# Designing a Minibinder for a Mycobacterial Kinase

The target was a kinase from Mycobacteriaceae.

Target sequence: MADQVTIILQGLPGAGKSTWAAAWRDLDPQQRRVVNRDEIRFELFGVYSGLTVEQEAVVSDIESLRADRALRAGLSVVVDATNLKSVHREAWVALAVWHGVRVEVVTIDTPLEECLRRNRARAAGGGRLVSEEVIRSMSELAECV

Starting minibinder: MRRRISRERFEKALKIILKEMPDKKEARIVYKNIDKFSEEEMHELFERFLFEFMRELYAKENF

The predicted pose of the binder on its target:
Amino acid sequence: MADQVTIILQGLPGAGKSTWAAAWRDLDPQQRRVVNRDEIRFELFGVYSGLTVEQEAVVSDIESLRADRALRAGLSVVVDATNLKSVHREAWVALAVWHGVRVEVVTIDTPLEECLRRNRARAAGGGRLVSEEVIRSMSELAECV
Amino acid sequence: MRRRISRERFEKALKIILKEMPDKKEARIVYKNIDKFSEEEMHELFERFLFEFMRELYAKENF
């Protein structure tokens, strides 16, 4: 209870959030869980992008369910998504407040150009390619926060 | 005692949701009647509103 935490990762596609999340979980894997939206997309539908609105709604339900159930079980959770808008982060804050669990925001501040480079490399290795236009748009949003 | 603590957390959590989705009539009605729900009802209502909130956040994103 005193050690239980909800971590909200914040950062651009390609910033290194999943590497950070895996490292954090591995320091105490029996008590720590990662909830990663891209992994849910791939688990359910075999793709990282191009989902329908209905498919994304199912992804959102599973994301919320996995976070909720981990917290109910007394586990700590890291939510591994971009979380660049305050509304995304506030949704996770509301969940943690309901469970009486403290919240920590961890920002991965990788520069835009490095995020673009890593995004291209990830896609070349078979992972998700996020449009560079989208990444640049997200970078402008993060600076306006 | 434990039920009282859960109600306080439900109120705080629901207030966060309503700040971000102020036009949600059902959540507002629940908030105005916060003291009338059992612990199980609060859990089910919060789960419903959170899941709806998360769906709407991502419905507006490019896929």
């Amino acid at each position: 209870m005193a050690d239980q935490v909800t971590i909200i990762l914040q950062g651009l596609p390609g910033a290194g959030k999943s590497t950070w999340a895996a490292a954090w979980r591995d320091l105490d894997p029996q008590q720590r869980r990662v909830v990663n939206r891209d992994e849910i997309r791939f688990e359910l539908f075999g793709v990282y992008s191009g989902l329908t609105v209905e498919q994304e709604a199912v992804v959102s339900d599973i994301e919320s369910l996995r976070a909720d159930r981990a917290l109910r079980a007394g586990l700590s959770v890291v939510v591994d998504a971009t979380n660049l808008k305050s509304v995304h982060r506030e949704a996770w804050v509301a969940l943690a407040v309901w469970h009486g669990v403290r919240v920590e925001v961890v920002t991965i501040d990788t520069p835009l150009e490095e995020c673009l480079r890593r995004n291209r490399a990830r896609a070349a290795g078979g992972g998700r390619l996020v449009s560079e236009e989208v990444i640049r748009s997200m970078s402008e949003l993060a600076e306006c926060v | 005692m434990r039920r009282r603590i859960s109600r306080e957390r439900f109120e705080k959590a629901l207030k966060i949701i309503l700040k971000e989705m102020p036009d949600k009539k059902e959540a507002r009605i629940v908030y105005k009647n916060i003291d009338k729900f059992s612990e199980e009802e609060m859990h089910e209502l919060f789960e419903r509103f959170l899941f709806e909130f998360m769906r709407e956040l991502y419905a507006k994103e490019n896929f």

Every structure and binding outcome here was computed, with no experimental measurement behind it.

## 1. A13I and F53M

The first variant combined A13I and F53M. In the starting binder, our incumbent, Ala13 on helix 1 lay against the target's Ala94, Val97 and Trp98, while Phe53 on helix 3 met target Val87 and Ala91. Predicted affinity after the substitutions stood far below that of the incumbent. The variant could not be placed reliably on the target. Isoleucine may have crowded a tight spot, but either change could have been responsible.

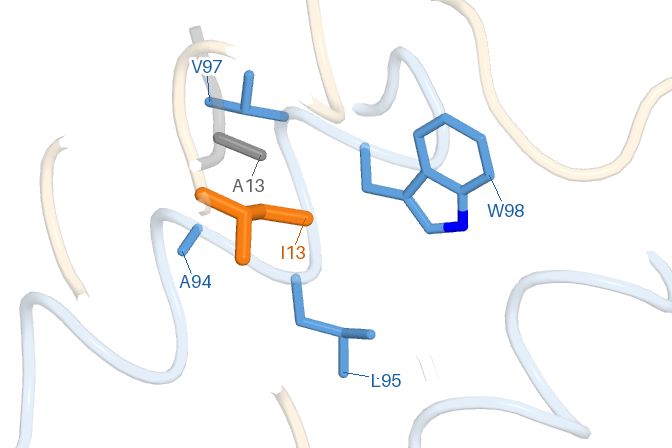
A13I laid onto the earlier pose, with the old side chain gray, the new one orange, and target Ala94, Val97 and Trp98 blue. Each close-up shows one of several predicted models, with close polar atoms joined by dashes; a bond that most other predictions lack is treated as absent in the text.

## 2. F10Y

F10Y added a hydroxyl to the binder's Phe10, which rested against target Trp98. The variant's computed affinity, set against the incumbent, came out far behind. No dependable bound structure emerged, so we can only infer that a polar group suited this hydrophobic position poorly.

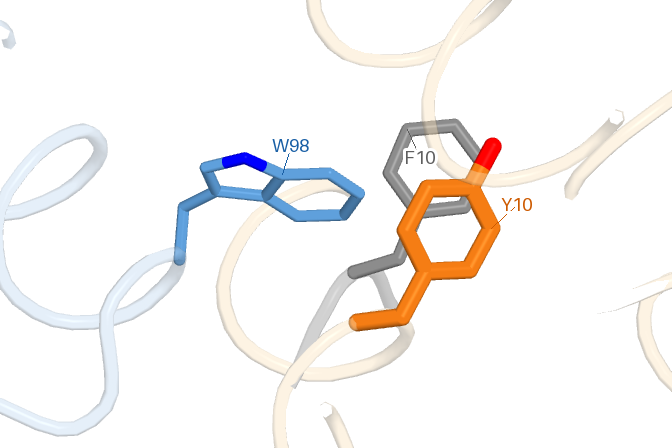
F10Y beside target Trp98.

## 3. E20H

E20H replaced a helix 1 glutamate that touched the target's Val87 and Glu90. The variant was predicted to be a far stronger binder and became the incumbent. His20 kept both contacts and hydrogen-bonded to Glu90, while the binder's Lys19 gained a salt bridge to that same carboxylate. Most likely, repulsion between two acids had given way to attraction.

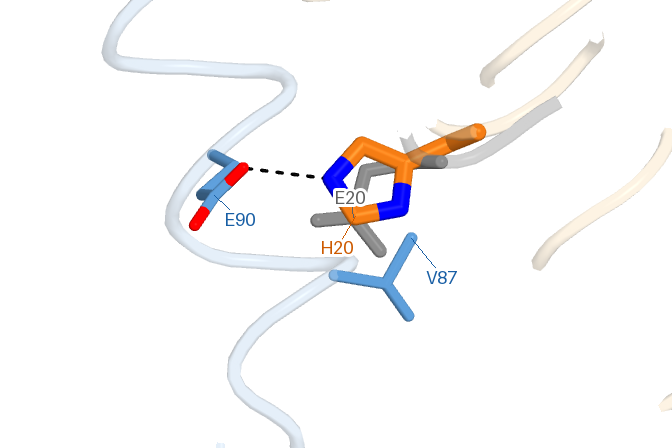
E20H with target Val87 and Glu90.

## 4. A13V and K19L

A13V enlarged the alanine facing target Ala94, Val97 and Trp98, and K19L removed the lysine paired with target Glu90. The modelled interaction suffered badly, and both substitutions were dropped. Val13 retained only the Ala94 contact, and Leu19 merely grazed Glu90. Crowding by the branched valine and loss of the salt bridge were both plausible causes.

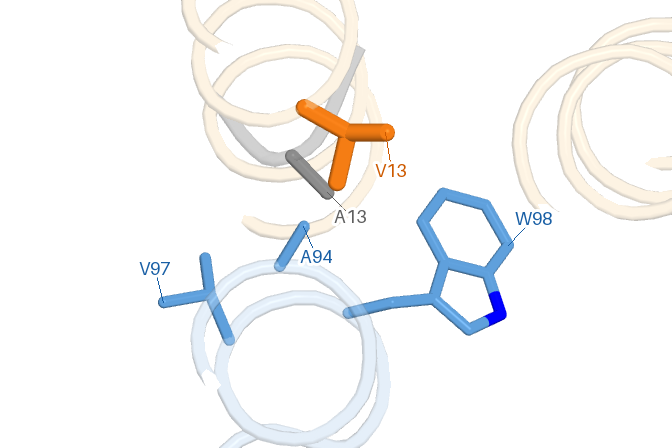
A13V with target Ala94, Val97 and Trp98.

## 5. A13P and F46M

A13P changed the same alanine, while F46M replaced a helix 3 ring lying against target Ala94, Leu95 and Trp98. Expected affinity stood about level with that of the incumbent, which stayed. Pro13 preserved the alanine's contacts, perhaps because proline is compact. Met46 reached only Trp98, but the binder's Leu50 picked up Ala94 and Trp98, possibly compensating.

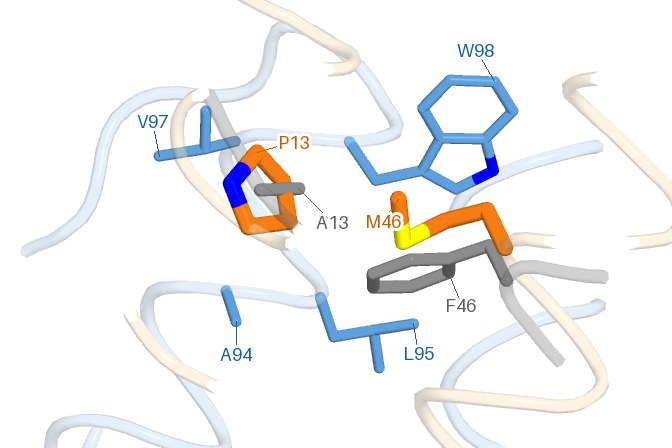
A13P and F46M with target Ala94, Leu95, Val97 and Trp98.

## 6. H43K

H43K replaced a histidine that touched and hydrogen-bonded to the target's Arg72 and Trp98. Predicted affinity came out roughly even, and the histidine was retained. Lys43 still leaned on Trp98, but lost the hydrogen bonds and put a positive charge near Arg72. Those bonds apparently contributed less than the structure suggested.

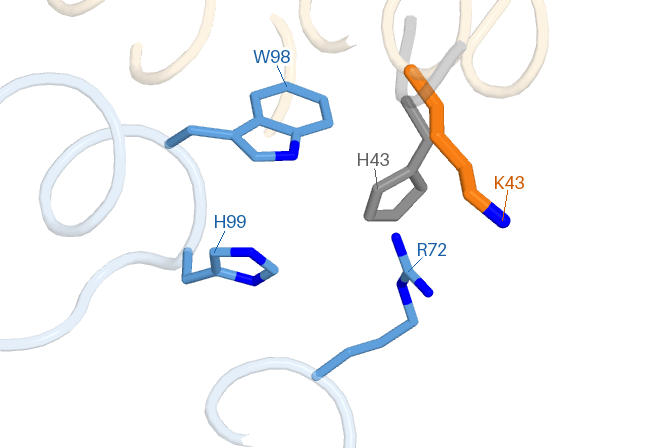
H43K with target Arg72, Trp98 and His99.

## 7. F63H

F63H altered the binder's terminal residue, which in the incumbent touched target Val134 and Met138. The variant was modelled as an essentially equivalent binder and was not adopted. His63 only brushed the target's Val53, suggesting a mobile tail on which little depended.

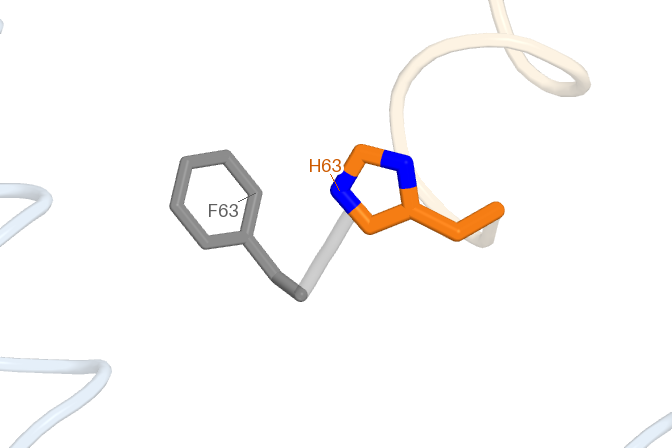
F63H, with the old binder laid onto the new pose and no target residue near enough to draw.

## 8. F53W and L57V

Next came F53W and L57V, both on helix 3. The phenylalanine had touched target Val87 and Ala91, and the leucine target Val87 and His88. The computed interaction suffered, so the incumbent held. Both new residues kept those partners, and Trp53 also reached target Glu90. The contacts therefore did not explain the decline.

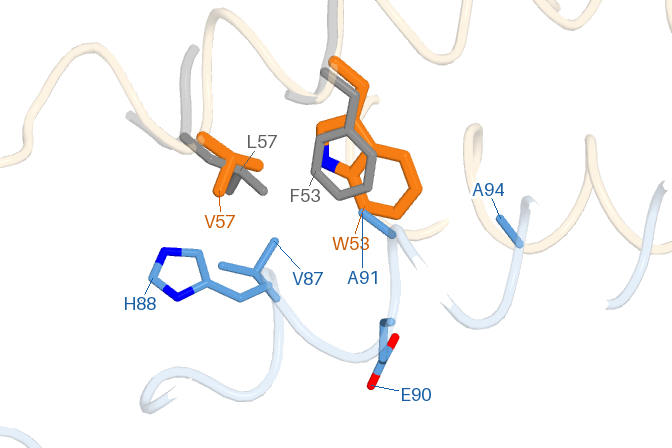
F53W and L57V with target Val87, His88, Glu90 and Ala91.

## 9. R9M

R9M replaced a helix 1 arginine that lay against target Trp98 and His99 and hydrogen-bonded to the Trp98 backbone. Predicted affinity afterwards stood far below that of the incumbent. Met9 touched only target Gly100. Its side chain could not donate the hydrogen bond, and losing that along with the packing against Trp98 probably accounted for the fall.

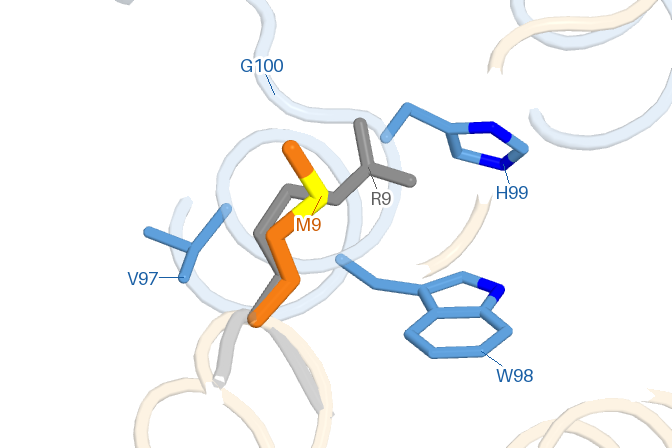
R9M with target Trp98, His99 and Gly100.

## 10. M42V

M42V shortened a helix 3 side chain that also met target Trp98. The variant's computed affinity came out far behind the incumbent's. Val42 still touched Trp98, so no lost contact accounted for this. Valine branches close to the backbone and favors helices less than methionine, which may have impaired the fit or the fold.

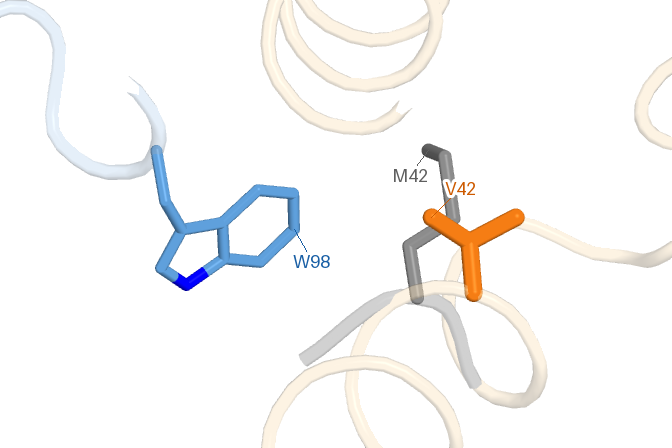
M42V beside target Trp98.

## 11. R9N and L50F

R9N changed the arginine that engaged target Trp98 and His99, and L50F enlarged a helix 3 leucine touching only target Leu95. This variant was predicted to be a stronger binder and became the incumbent, carrying both substitutions alongside E20H.

Phe50 spanned the target's Ser64, Ala91, Trp92 and Leu95, plausibly filling space that leucine had left open. Asn9 lost the backbone hydrogen bond and the His99 contact but, unlike methionine, stayed against Trp98. Neither substitution was tried alone, so the credit could not be divided.

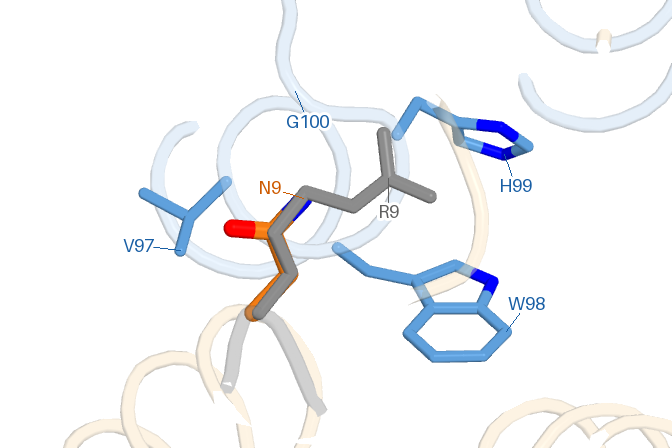
R9N with target Val97, Trp98, His99 and Gly100.

## 12. F10L and E47Q

F10L removed a ring from beside target Trp98, and E47Q neutralized a helix 3 glutamate paired with target Arg69. The predicted interaction suffered heavily, and the pair was discarded. Leu10 scarcely reached Trp98, while Gln47 settled against that tryptophan, its salt bridge gone. Helix 1 contacts also shifted. The lost aromatic packing, the lost charge, or both could have mattered.

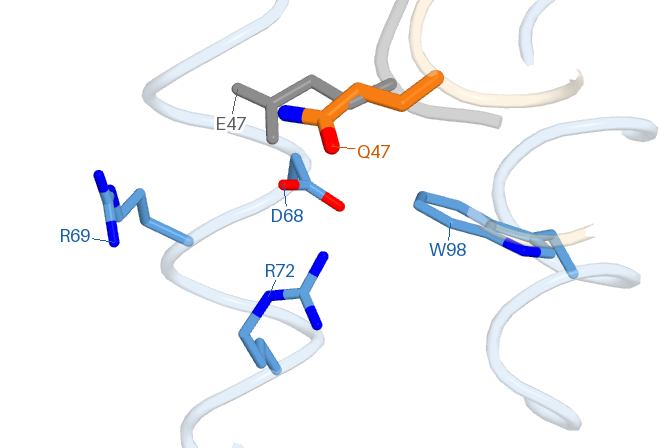
E47Q with target Asp68, Arg69, Arg72 and Trp98.

## 13. F10Y and R55K

F10Y returned beside target Trp98, now with R55K. The binder's Arg55, on helix 3, had touched target Ala57 and formed a salt bridge with target Asp61. Modelled affinity stood far below that of the incumbent. Lys55 kept the bridge but lost Ala57, and Tyr10 still met Trp98, although neighboring helix 1 contacts rearranged. Because F10Y alone had fared so poorly, tyrosine was the likelier cause.

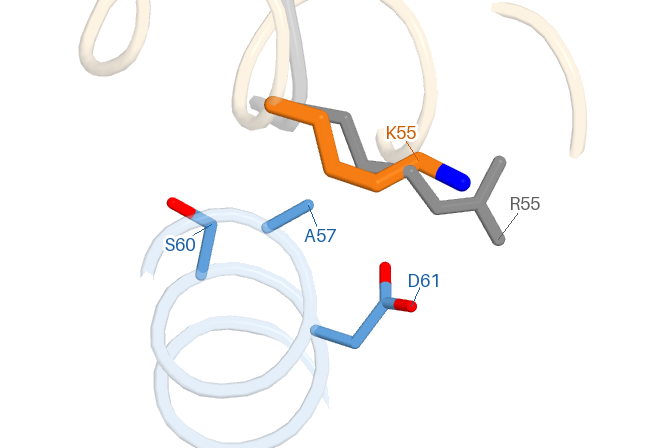
R55K with target Ala57, Ser60 and Asp61.

## 14. R3F and I5P

R3F and I5P lay in the binder's opening loop, where Arg3 had no lasting partner and Ile5 touched target Trp98. Expected affinity came out about even, leaving the incumbent in place. Pro5 kept the contact, and Phe3 reached target Arg72, Trp98 and His99. Perhaps the cost of ordering a loose segment offset the added packing.

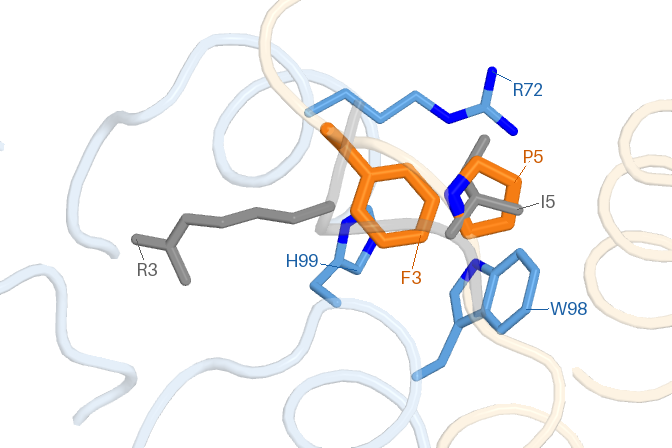
R3F and I5P with target Arg72, Trp98 and His99, the old binder laid onto the new pose.

## 15. F50Y and M54N

F50Y added a hydroxyl to the ring spanning target Ser64, Ala91, Trp92 and Leu95, and M54N replaced a nearby methionine touching Trp92. The variant was computed to be a roughly equivalent binder and was not kept. Both positions lost Trp92. However, Tyr50 hydrogen-bonded to the target's Ala91 backbone, and Asn54 to its Ser60 backbone, Glu63 and Ser64. Polar bonds seemed to have balanced the lost packing.

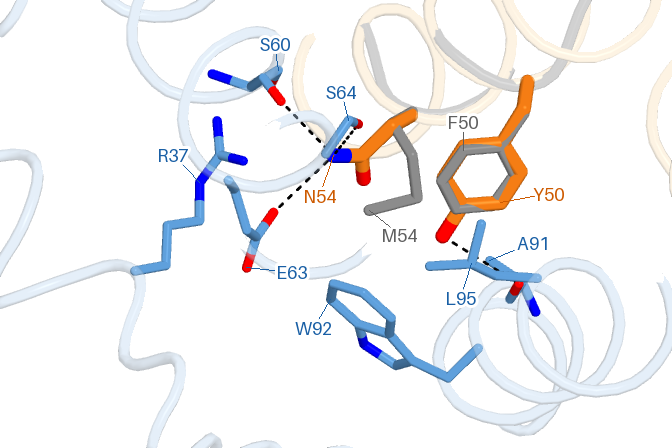
F50Y and M54N with target Ser60, Glu63, Ser64, Ala91, Trp92 and Leu95.

## 16. I16V and F53V

I16V and F53V each shrank a hydrophobic side chain. The isoleucine, on helix 1, had touched target Glu90, Val93 and Ala94, and the phenylalanine target Val87 and Ala91. The modelled interaction suffered, and the incumbent stayed. Val16 no longer reached Val93, and the binder's Val53 made no consistent contact. The shorter residues probably covered this surface less fully, though their separate effects were unknown.

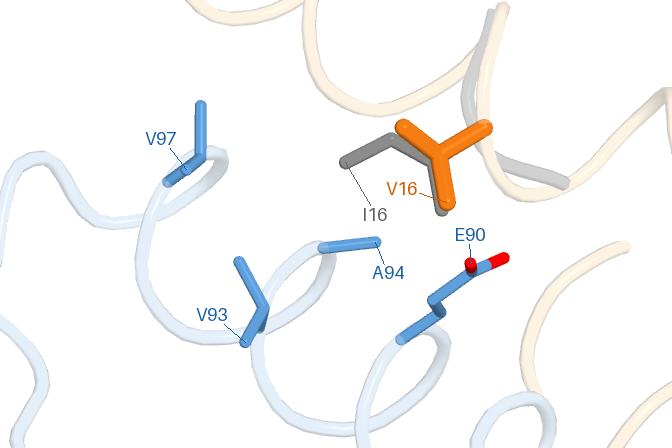
I16V with target Glu90, Val93, Ala94 and Val97.

## 17. R4L and N62D

R4L and N62D sat near opposite ends of the binder. Arg4 had no regular contact with the kinase, and Asn62 only skimmed target Glu56. Predicted affinity stood about level with that of the incumbent, and neither change was kept. Neither new residue engaged the target steadily, which probably explained the indifference.

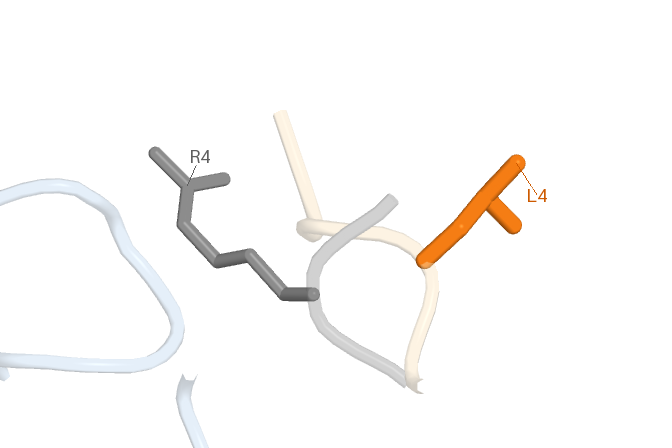
R4L, with the old binder laid onto the new pose and no target residue close enough to show.

## What the target favored

The best design overall carried R9N, E20H and L50F. It was predicted to bind far more strongly than the starting minibinder, through a confidently modelled interface.

Final minibinder: MRRRISRENFEKALKIILKHMPDKKEARIVYKNIDKFSEEEMHELFERFFFEFMRELYAKENF

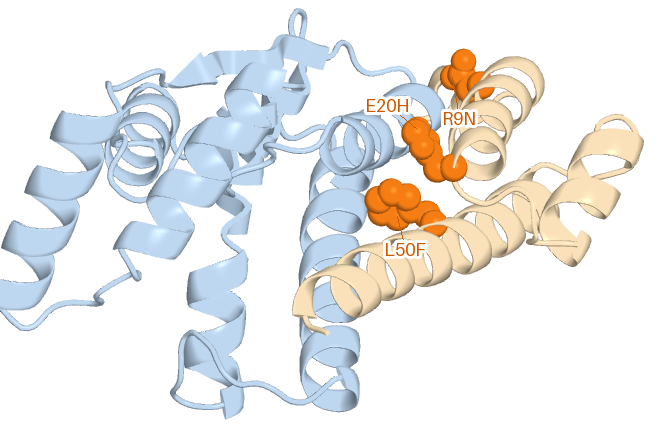
The whole final complex, with the target pale blue, the binder pale orange, and the R9N, E20H and L50F side chains as orange spheres.

So what did this kinase ask of a binder? First, the predictions favored close packing around its Trp98, supplied by binder positions 5, 9, 10, 13, 42, 43 and 46. They favored phenylalanine at 10 and methionine at 42, where F10Y and M42V were each very costly alone. Position 9 did well with arginine, or with asparagine alongside Phe50, and poorly with methionine. At 13, compact alanine or proline was accommodated, whereas both variants carrying a branched residue there fell far behind, each with a second substitution.

Second, they favored complementing the target's Glu90 with a hydrogen-bonding histidine at binder position 20, supported by lysine at 19, and disfavored glutamate at 20. The final model also paired binder Glu47, Arg55 and Glu61 with target Arg69, Asp61 and Lys85, respectively, though none of these bridges was tested in isolation.

Third, they favored substantial hydrophobic side chains along the target helix from Val87 to Leu95: isoleucine at binder position 16, an aromatic ring at 50 and phenylalanine at 53. That evidence came from paired substitutions, in which variants with either a larger or a smaller residue at 53 lost ground. Changes at the binder's ends made little predicted difference, even when they added contacts. The predictions thus favored matching shape and charge along helices 1 and 3, while avoiding an acid opposite target Glu90 and leaving the binder's Phe10 and Met42 undisturbed.